The target is an antibiotic biosynthesis monooxygenase from Acidithiobacillus. Its binding site combines a helical surface, an exposed β-strand and the loop leading into that strand.

Target sequence: MHARGEVTPRVGSNDFYLITTCKITEHDAPNFLTQFVTAREYIRHQPGFIRHHLFENHHPDAAFRFINVAAWQSMKDFVTAFSSPEFKKLIKGGFDYSSQIIVARRATALGSIF

Starting design, a 67-residue minibinder: DKEILELIAAVLRFLLAFRNSKSGKSAEFTINIVKGDKEYKITIDVDPDMTFDEVLKKAQKKLDKQQ

Here is the predicted structure of the unmutated complex.
């Protein structure tokens, strides 16, 4: 029975978002970005990864240099990807930085959660 | 909550992978998780010689205090 053209609910209705800030020196920012790209190449192939947007703030007095907003299908998928020994081997690190991470879901009609 | 601790551990693996610094400076990490009606917010100062396990134990202690 083919009664109606129902729209299948979007998989992203349970989207899991991580908002990550990074306060890092201007000197270290290019190398940090290079290693971030390396991490992204691993992460974008992991089950449940949806997308991300990385923002860079070049203002010298900024409270943070980078903000990343990443979307995952579930918390479990995020945990699996970042618990992998493969991920740990990819990143050399070497950065003095501070960070805030906010776990959120997408606001419906009201805009971003700060 | 075991699920929240697993999430914090994964977040810390990510943060500490990029940190891995020998500068002698401490770093501050703040993790804020909202799940349902509950909010879990911890701030951790990480000394340069702390291991992942030590950082995770510190995070767990802070979570336990938020009962």
């Amino acid at each position: 029975m083919h009664a109606r053209g129902e729209v299948t609910p979007r998989v992203g209705s349970n989207d899991f978002y991580l908002i990550t800030t990074c306060k890092i020196t201007e000197h270290d920012a290019p190398n940090f970005l290079t290693q971030f790209v390396t991490a992204r190449e691993y992460i974008r192939h992991q089950p449940g990864f949806i997308r991300h947007h990385l923002f860079e703030n070049h203002h010298p007095d900024a409270a943070f240099r980078f903000i990343n907003v990443a979307a995952w299908q579930s918390m479990k998928d995020f945990v699996t990807a970042f618990s992998s020994p493969e991920f740990k081997k990819l990143i050399k690190g070497g950065f003095d930085y501070s960070s805030q991470i906010i776990v959120a879901r997408r606001a419906t009609a009201l805009g971003s959660i700060f | 909550d075991k699920e929240i601790l697993e999430l914090i551990a994964a977040v810390l693996r990510f943060l500490l992978a990029f940190r891995n610094s020998k500068s002698g400076k401490s770093a501050e990490f703040t993790i804020n998780i909202v799940k349902g009606d509950k909010e879990y917010k911890i701030t951790i100062d990480v000394d340069p010689d702390m291991t992942f396990d030590e950082v995770l134990k510190k995070a767990q202690k802070k979570l336990d205090k938020q009962q």

The binder lays its first helix across the site and pairs its first strand with target S99, I101 and V103. The loop between them runs beside target G94 to D96. All structures and outcomes here are computed, with each design judged at its predicted interface, and nothing is measured. Each round makes mutations in the binder and compares the result with the incumbent, the best design so far.

We begin with L7R, in the helix, where leucine packs against target F16, M75, F78 and V103. The mutant is predicted to bind worse. Arginine keeps F16 and M75 but loses the other two, probably because its charged tip suits this hydrophobic patch poorly.

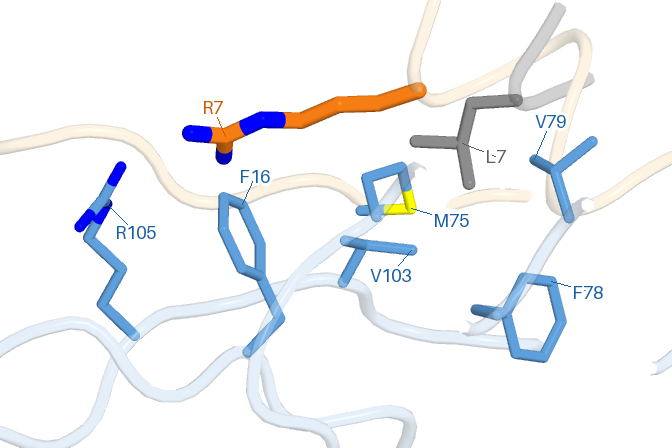
L7R beside target F16, M75, F78 and V103, with the old side chain gray, the new one orange and target residues blue. Throughout, dashed lines are the polar contacts of just the one model drawn; the description keeps to bonds found in a majority of the models.

S21L changes a loop serine that rests on target G94 and hydrogen-bonds to target D96. This design is expected to be a weaker binder. Leucine finds no lasting contact, and binder residues 18 to 20 lose several hydrogen bonds to the target backbone. Removing the hydroxyl may unsettle the loop.

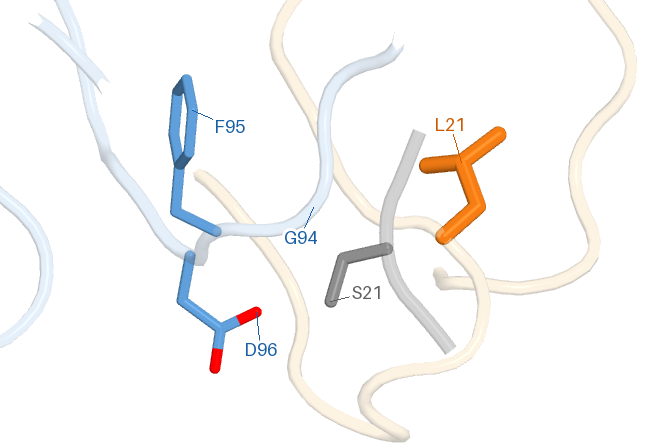
S21L with target G94, F95 and D96.

E3R reverses a charge near the start of the helix, where glutamate leans on target M75. Predicted binding is about the same. Arginine touches M75 too, suggesting that the contact depends little on charge.

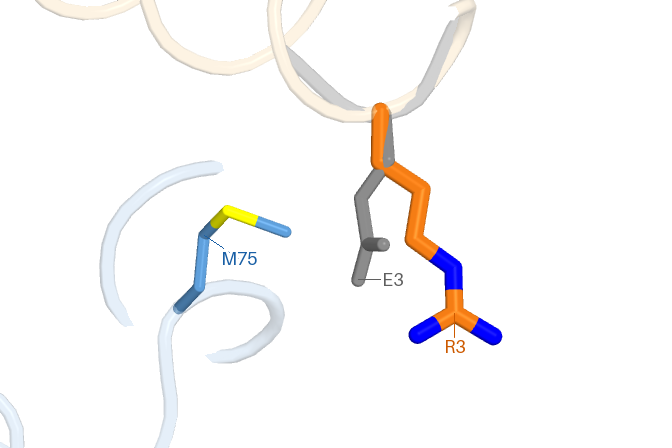
E3R next to target M75.

The next round is F14Y/R19S/I33L. In the helix, F14 packs on target F82; in the loop, R19 makes backbone hydrogen bonds with target G94 and F95; in the strand, I33 touches target V103. Together the mutations are predicted to bind worse. Tyrosine adds target I101 and leucine keeps V103, but serine only grazes the target loop, and binder F18 loses its backbone bonds there. Loosened loop pairing is a plausible cause, though no single mutation can be blamed.

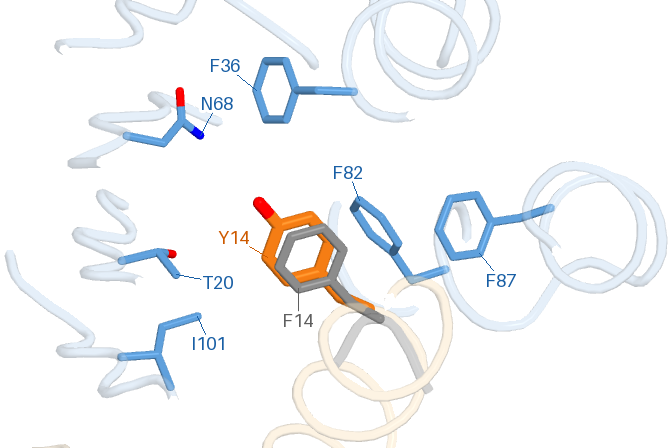
F14Y among target T20, F36, F82, F87 and I101.

E3M/A10R/R19S alters the glutamate on target M75, a helix alanine against target F78 and V79, and the same loop arginine. The result is expected to be a far weaker binder. The prediction gives no reliable placement, so there are no new contacts to read. Arginine may crowd the space alanine occupied, but R19S, shared with the previous round, is also a suspect.

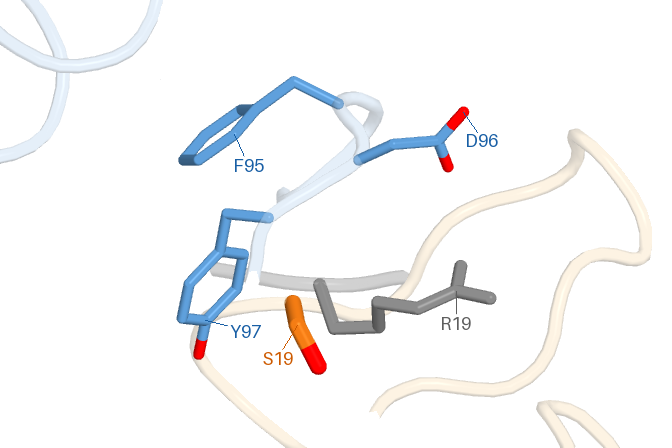
R19S near target F95, D96 and Y97.

R13L replaces a helix arginine that touches and hydrogen-bonds to target S83. The predicted change in binding is negligible. Leucine only brushes target F82 and S83, and some loop hydrogen bonds vanish, while binder F14 and F18 gain target F87. The bond to S83 appears dispensable.

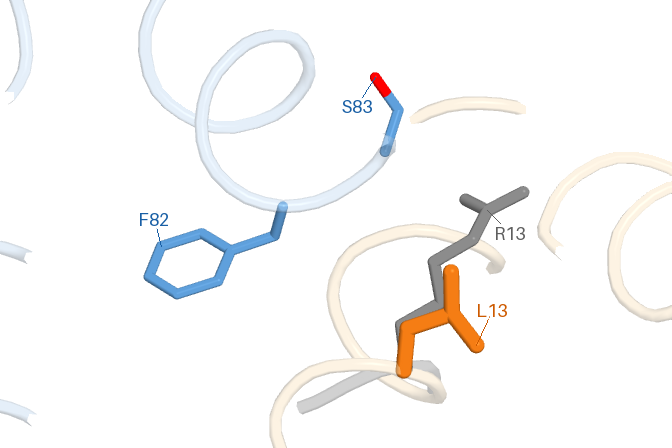
R13L beside target F82 and S83.

A27Q lengthens a strand residue that scarcely reaches target Y97. This mutant is predicted to bind better and becomes the incumbent. Glutamine hydrogen-bonds to target D96 and the backbone of target F95, while nearby bonds rearrange, including a new one from binder A17 to target G93. The amide likely helps by reaching polar partners that a methyl group cannot use.

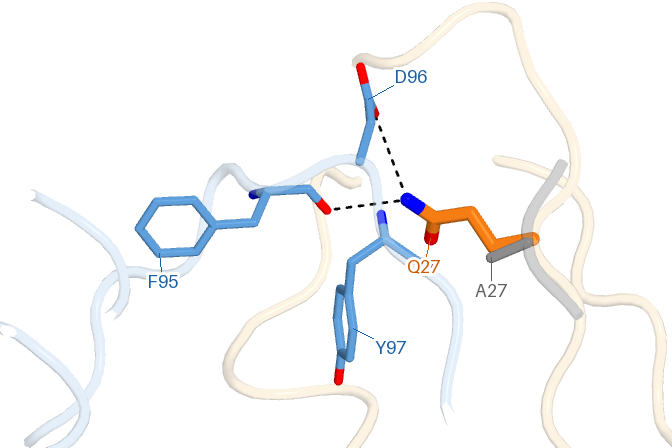
A27Q with target F95, D96 and Y97.

L7M returns to the leucine on target F16, M75, F78 and V103. Expected binding holds level, and leucine stays. Methionine loses V103 but, unlike arginine, keeps F78, which fits a preference for nonpolar side chains here.

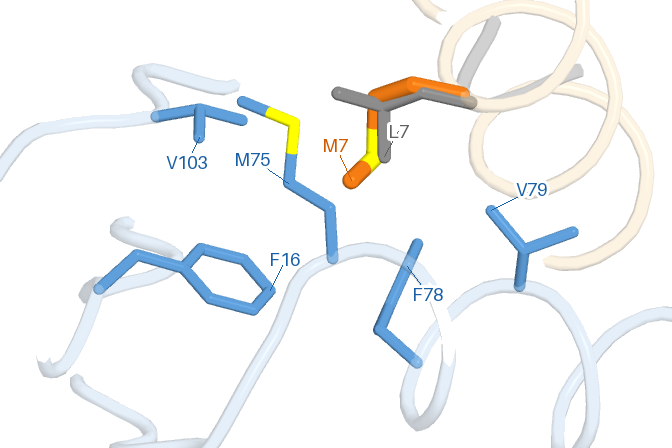
L7M among target F16, M75, F78, V79 and V103.

In E6I/I33L/K35R, helix residue E6 is barely within reach of target V79, while strand residues I33 and K35 pack on target V103 and skim target M75, respectively. A weaker binder is expected. Isoleucine now packs on V79, leucine retains V103, and arginine has no stable partner. These contacts do not explain the decline. I33L has now appeared in two losing combinations, but never alone.

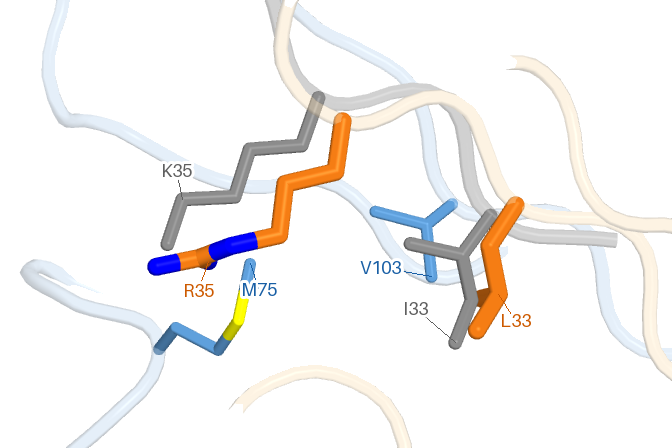
I33L and K35R near target M75 and V103.

F14M exchanges the helix phenylalanine on target F82 for a flexible chain. The design is expected to be a stronger binder and takes over as incumbent. Methionine touches target L18 and F78 as well as F82, and binder I31 gains target I101. It probably bends into a space that a rigid ring fits less well.

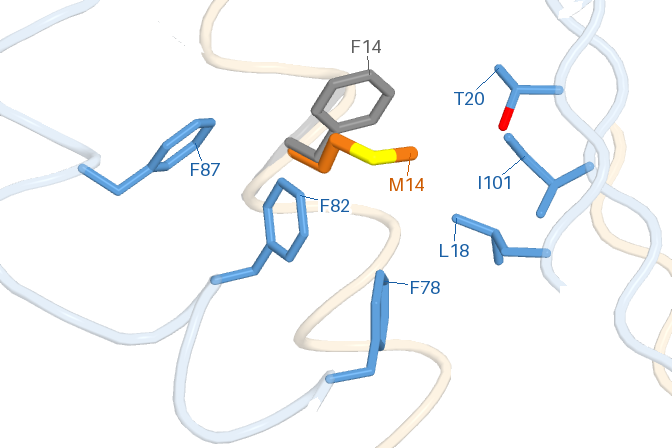
M14 replacing F14 amid target L18, T20, F78, F82, F87 and I101.

V11I/I31L/E39S changes a helix valine on target F78 and I101, a strand isoleucine also on I101, and a second-strand glutamate with no regular target contact. The combination is predicted to bind better, so all three are carried forward. I11 additionally reaches target L18, L31 keeps I101, and S39 remains off the interface. Binder N32 also gains a hydrogen bond to the I101 backbone. Fuller hydrophobic packing is a reasonable explanation, but the credit cannot be divided.

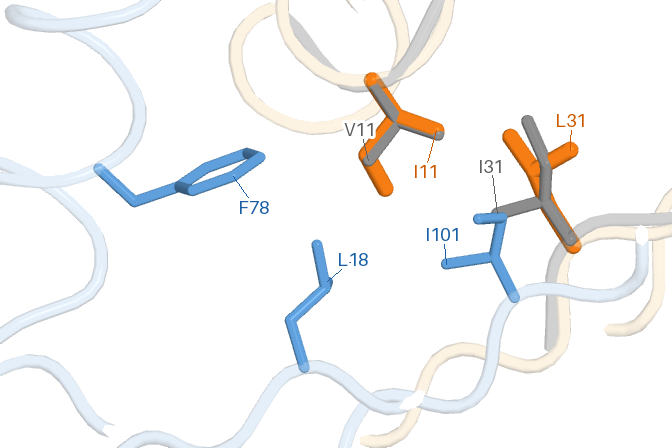
V11I and I31L around target L18, F78 and I101.

R13N shortens the helix residue that hydrogen-bonds to target S83. The mutant is predicted to bind about as well as the incumbent, which stays. Asparagine bonds instead to target K88 and the backbone of target F82. With leucine also tolerated earlier, this position seems permissive.

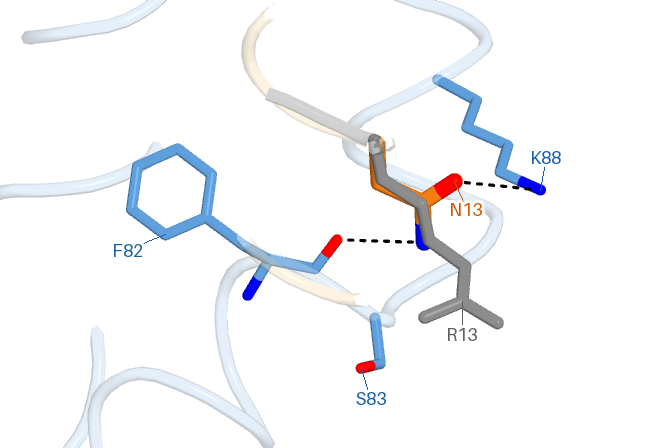
R13N with target F82, S83 and K88.

F29V shrinks a strand residue lying across target Y97, S98 and S99. Here the design is predicted to bind far worse. Valine only just reaches S99, and binder N20 and Q27 both lose their hydrogen bonds to target D96. The ring likely provides broad packing and also holds the neighboring polar contacts in place.

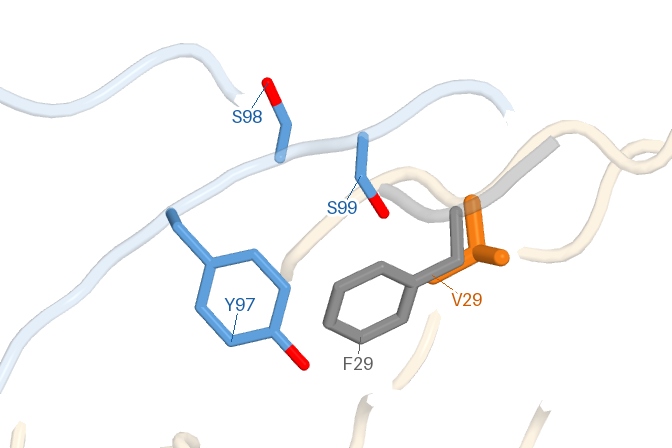
F29V against target Y97, S98 and S99.

E28D trims a strand residue whose backbone pairs with target S99. Predicted binding is essentially unchanged. Aspartate keeps the pairing, which uses only main-chain atoms.

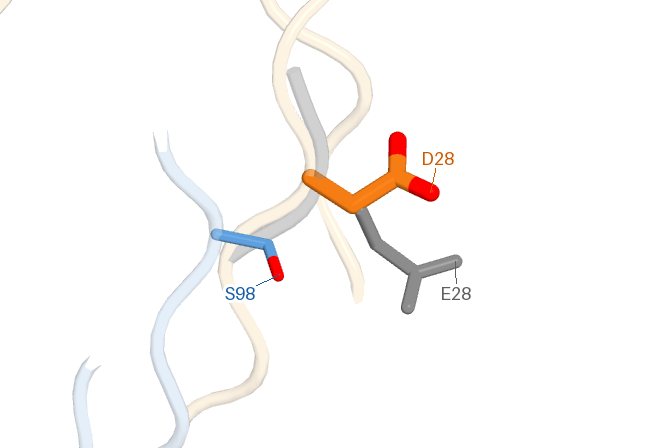
E28D near target S98.

D45K reverses a charge on the second strand, where aspartate has no persistent target contact. Neither a stronger nor a weaker binder is expected. Lysine also stays clear of the target, which probably explains the indifference.

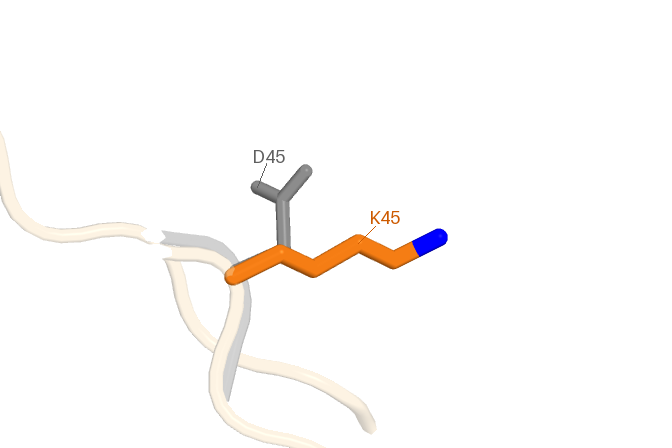
D45K, with no target residue close enough to be drawn.

E28A removes the charge from the strand residue paired with target S99. The prediction again shows no real change in binding. The backbone pairing survives, although binder N32 loses a bond to target I101. Taken with E28D, this suggests that the side chain at 28 contributes little.

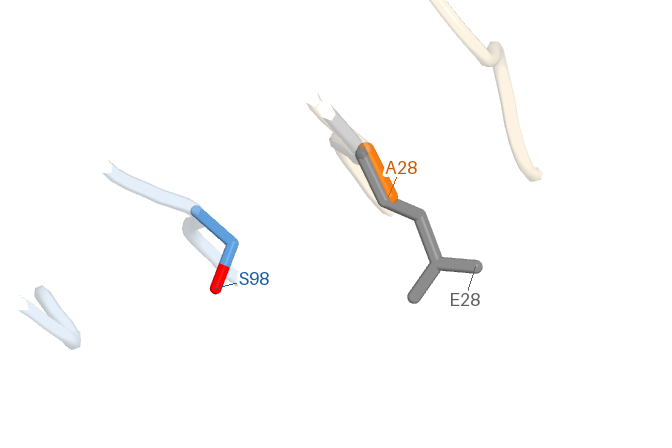
E28A beside target S98.

E6Q neutralizes the helix glutamate that grazes target V79. The design is expected to bind much like the incumbent, and the mutation is not kept. Glutamine is just as marginal a contact, so the charge here seems unimportant.

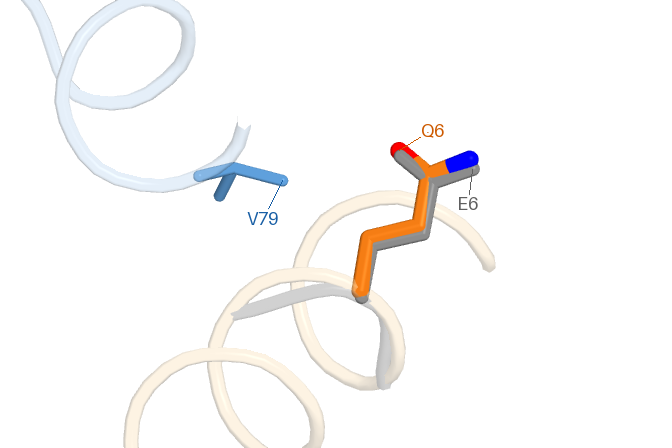
E6Q next to target V79.

The best design overall carries V11I/F14M/A27Q/I31L/E39S. It is predicted to bind far better than the starting design, and its modelled interface is confident.

Final sequence: DKEILELIAAILRMLLAFRNSKSGKSQEFTLNIVKGDKSYKITIDVDPDMTFDEVLKKAQKKLDKQQ

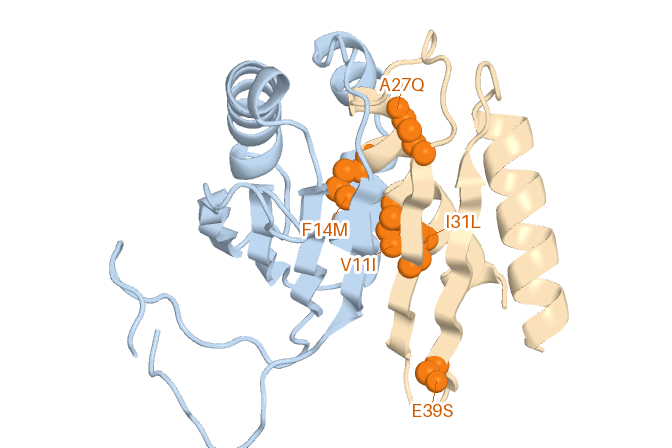
The whole final complex, with the target pale blue, the binder pale orange and side chains that differ from the start as orange spheres.

For this target, the predictions favor a nonpolar helix face over target F16, L18, M75, F78, F82 and I101. That means leucine or methionine at binder position 7, methionine over phenylalanine at 14 and, on evidence from combined mutations only, alanine at 10 and isoleucine at 11. Binder L15 and F18 also pack against the target, F18 among F32, F36, F95 and Y97, though neither was varied.

Along the strand, they favor backbone pairing with target S99, I101 and V103, a large aromatic side chain at binder 29, and hydrophobic residues at 31 and 33. Near target D96 they favor hydrogen-bonding side chains, notably glutamine at binder 27, with the polar loop left intact. Binder positions 3, 6, 13, 28 and 45 tolerate the single mutations tried. The changes to avoid are arginine at 7, leucine at 21 and, especially, shrinking F29 to valine; R19S and I33L warrant caution, having appeared only in combinations predicted to bind worse.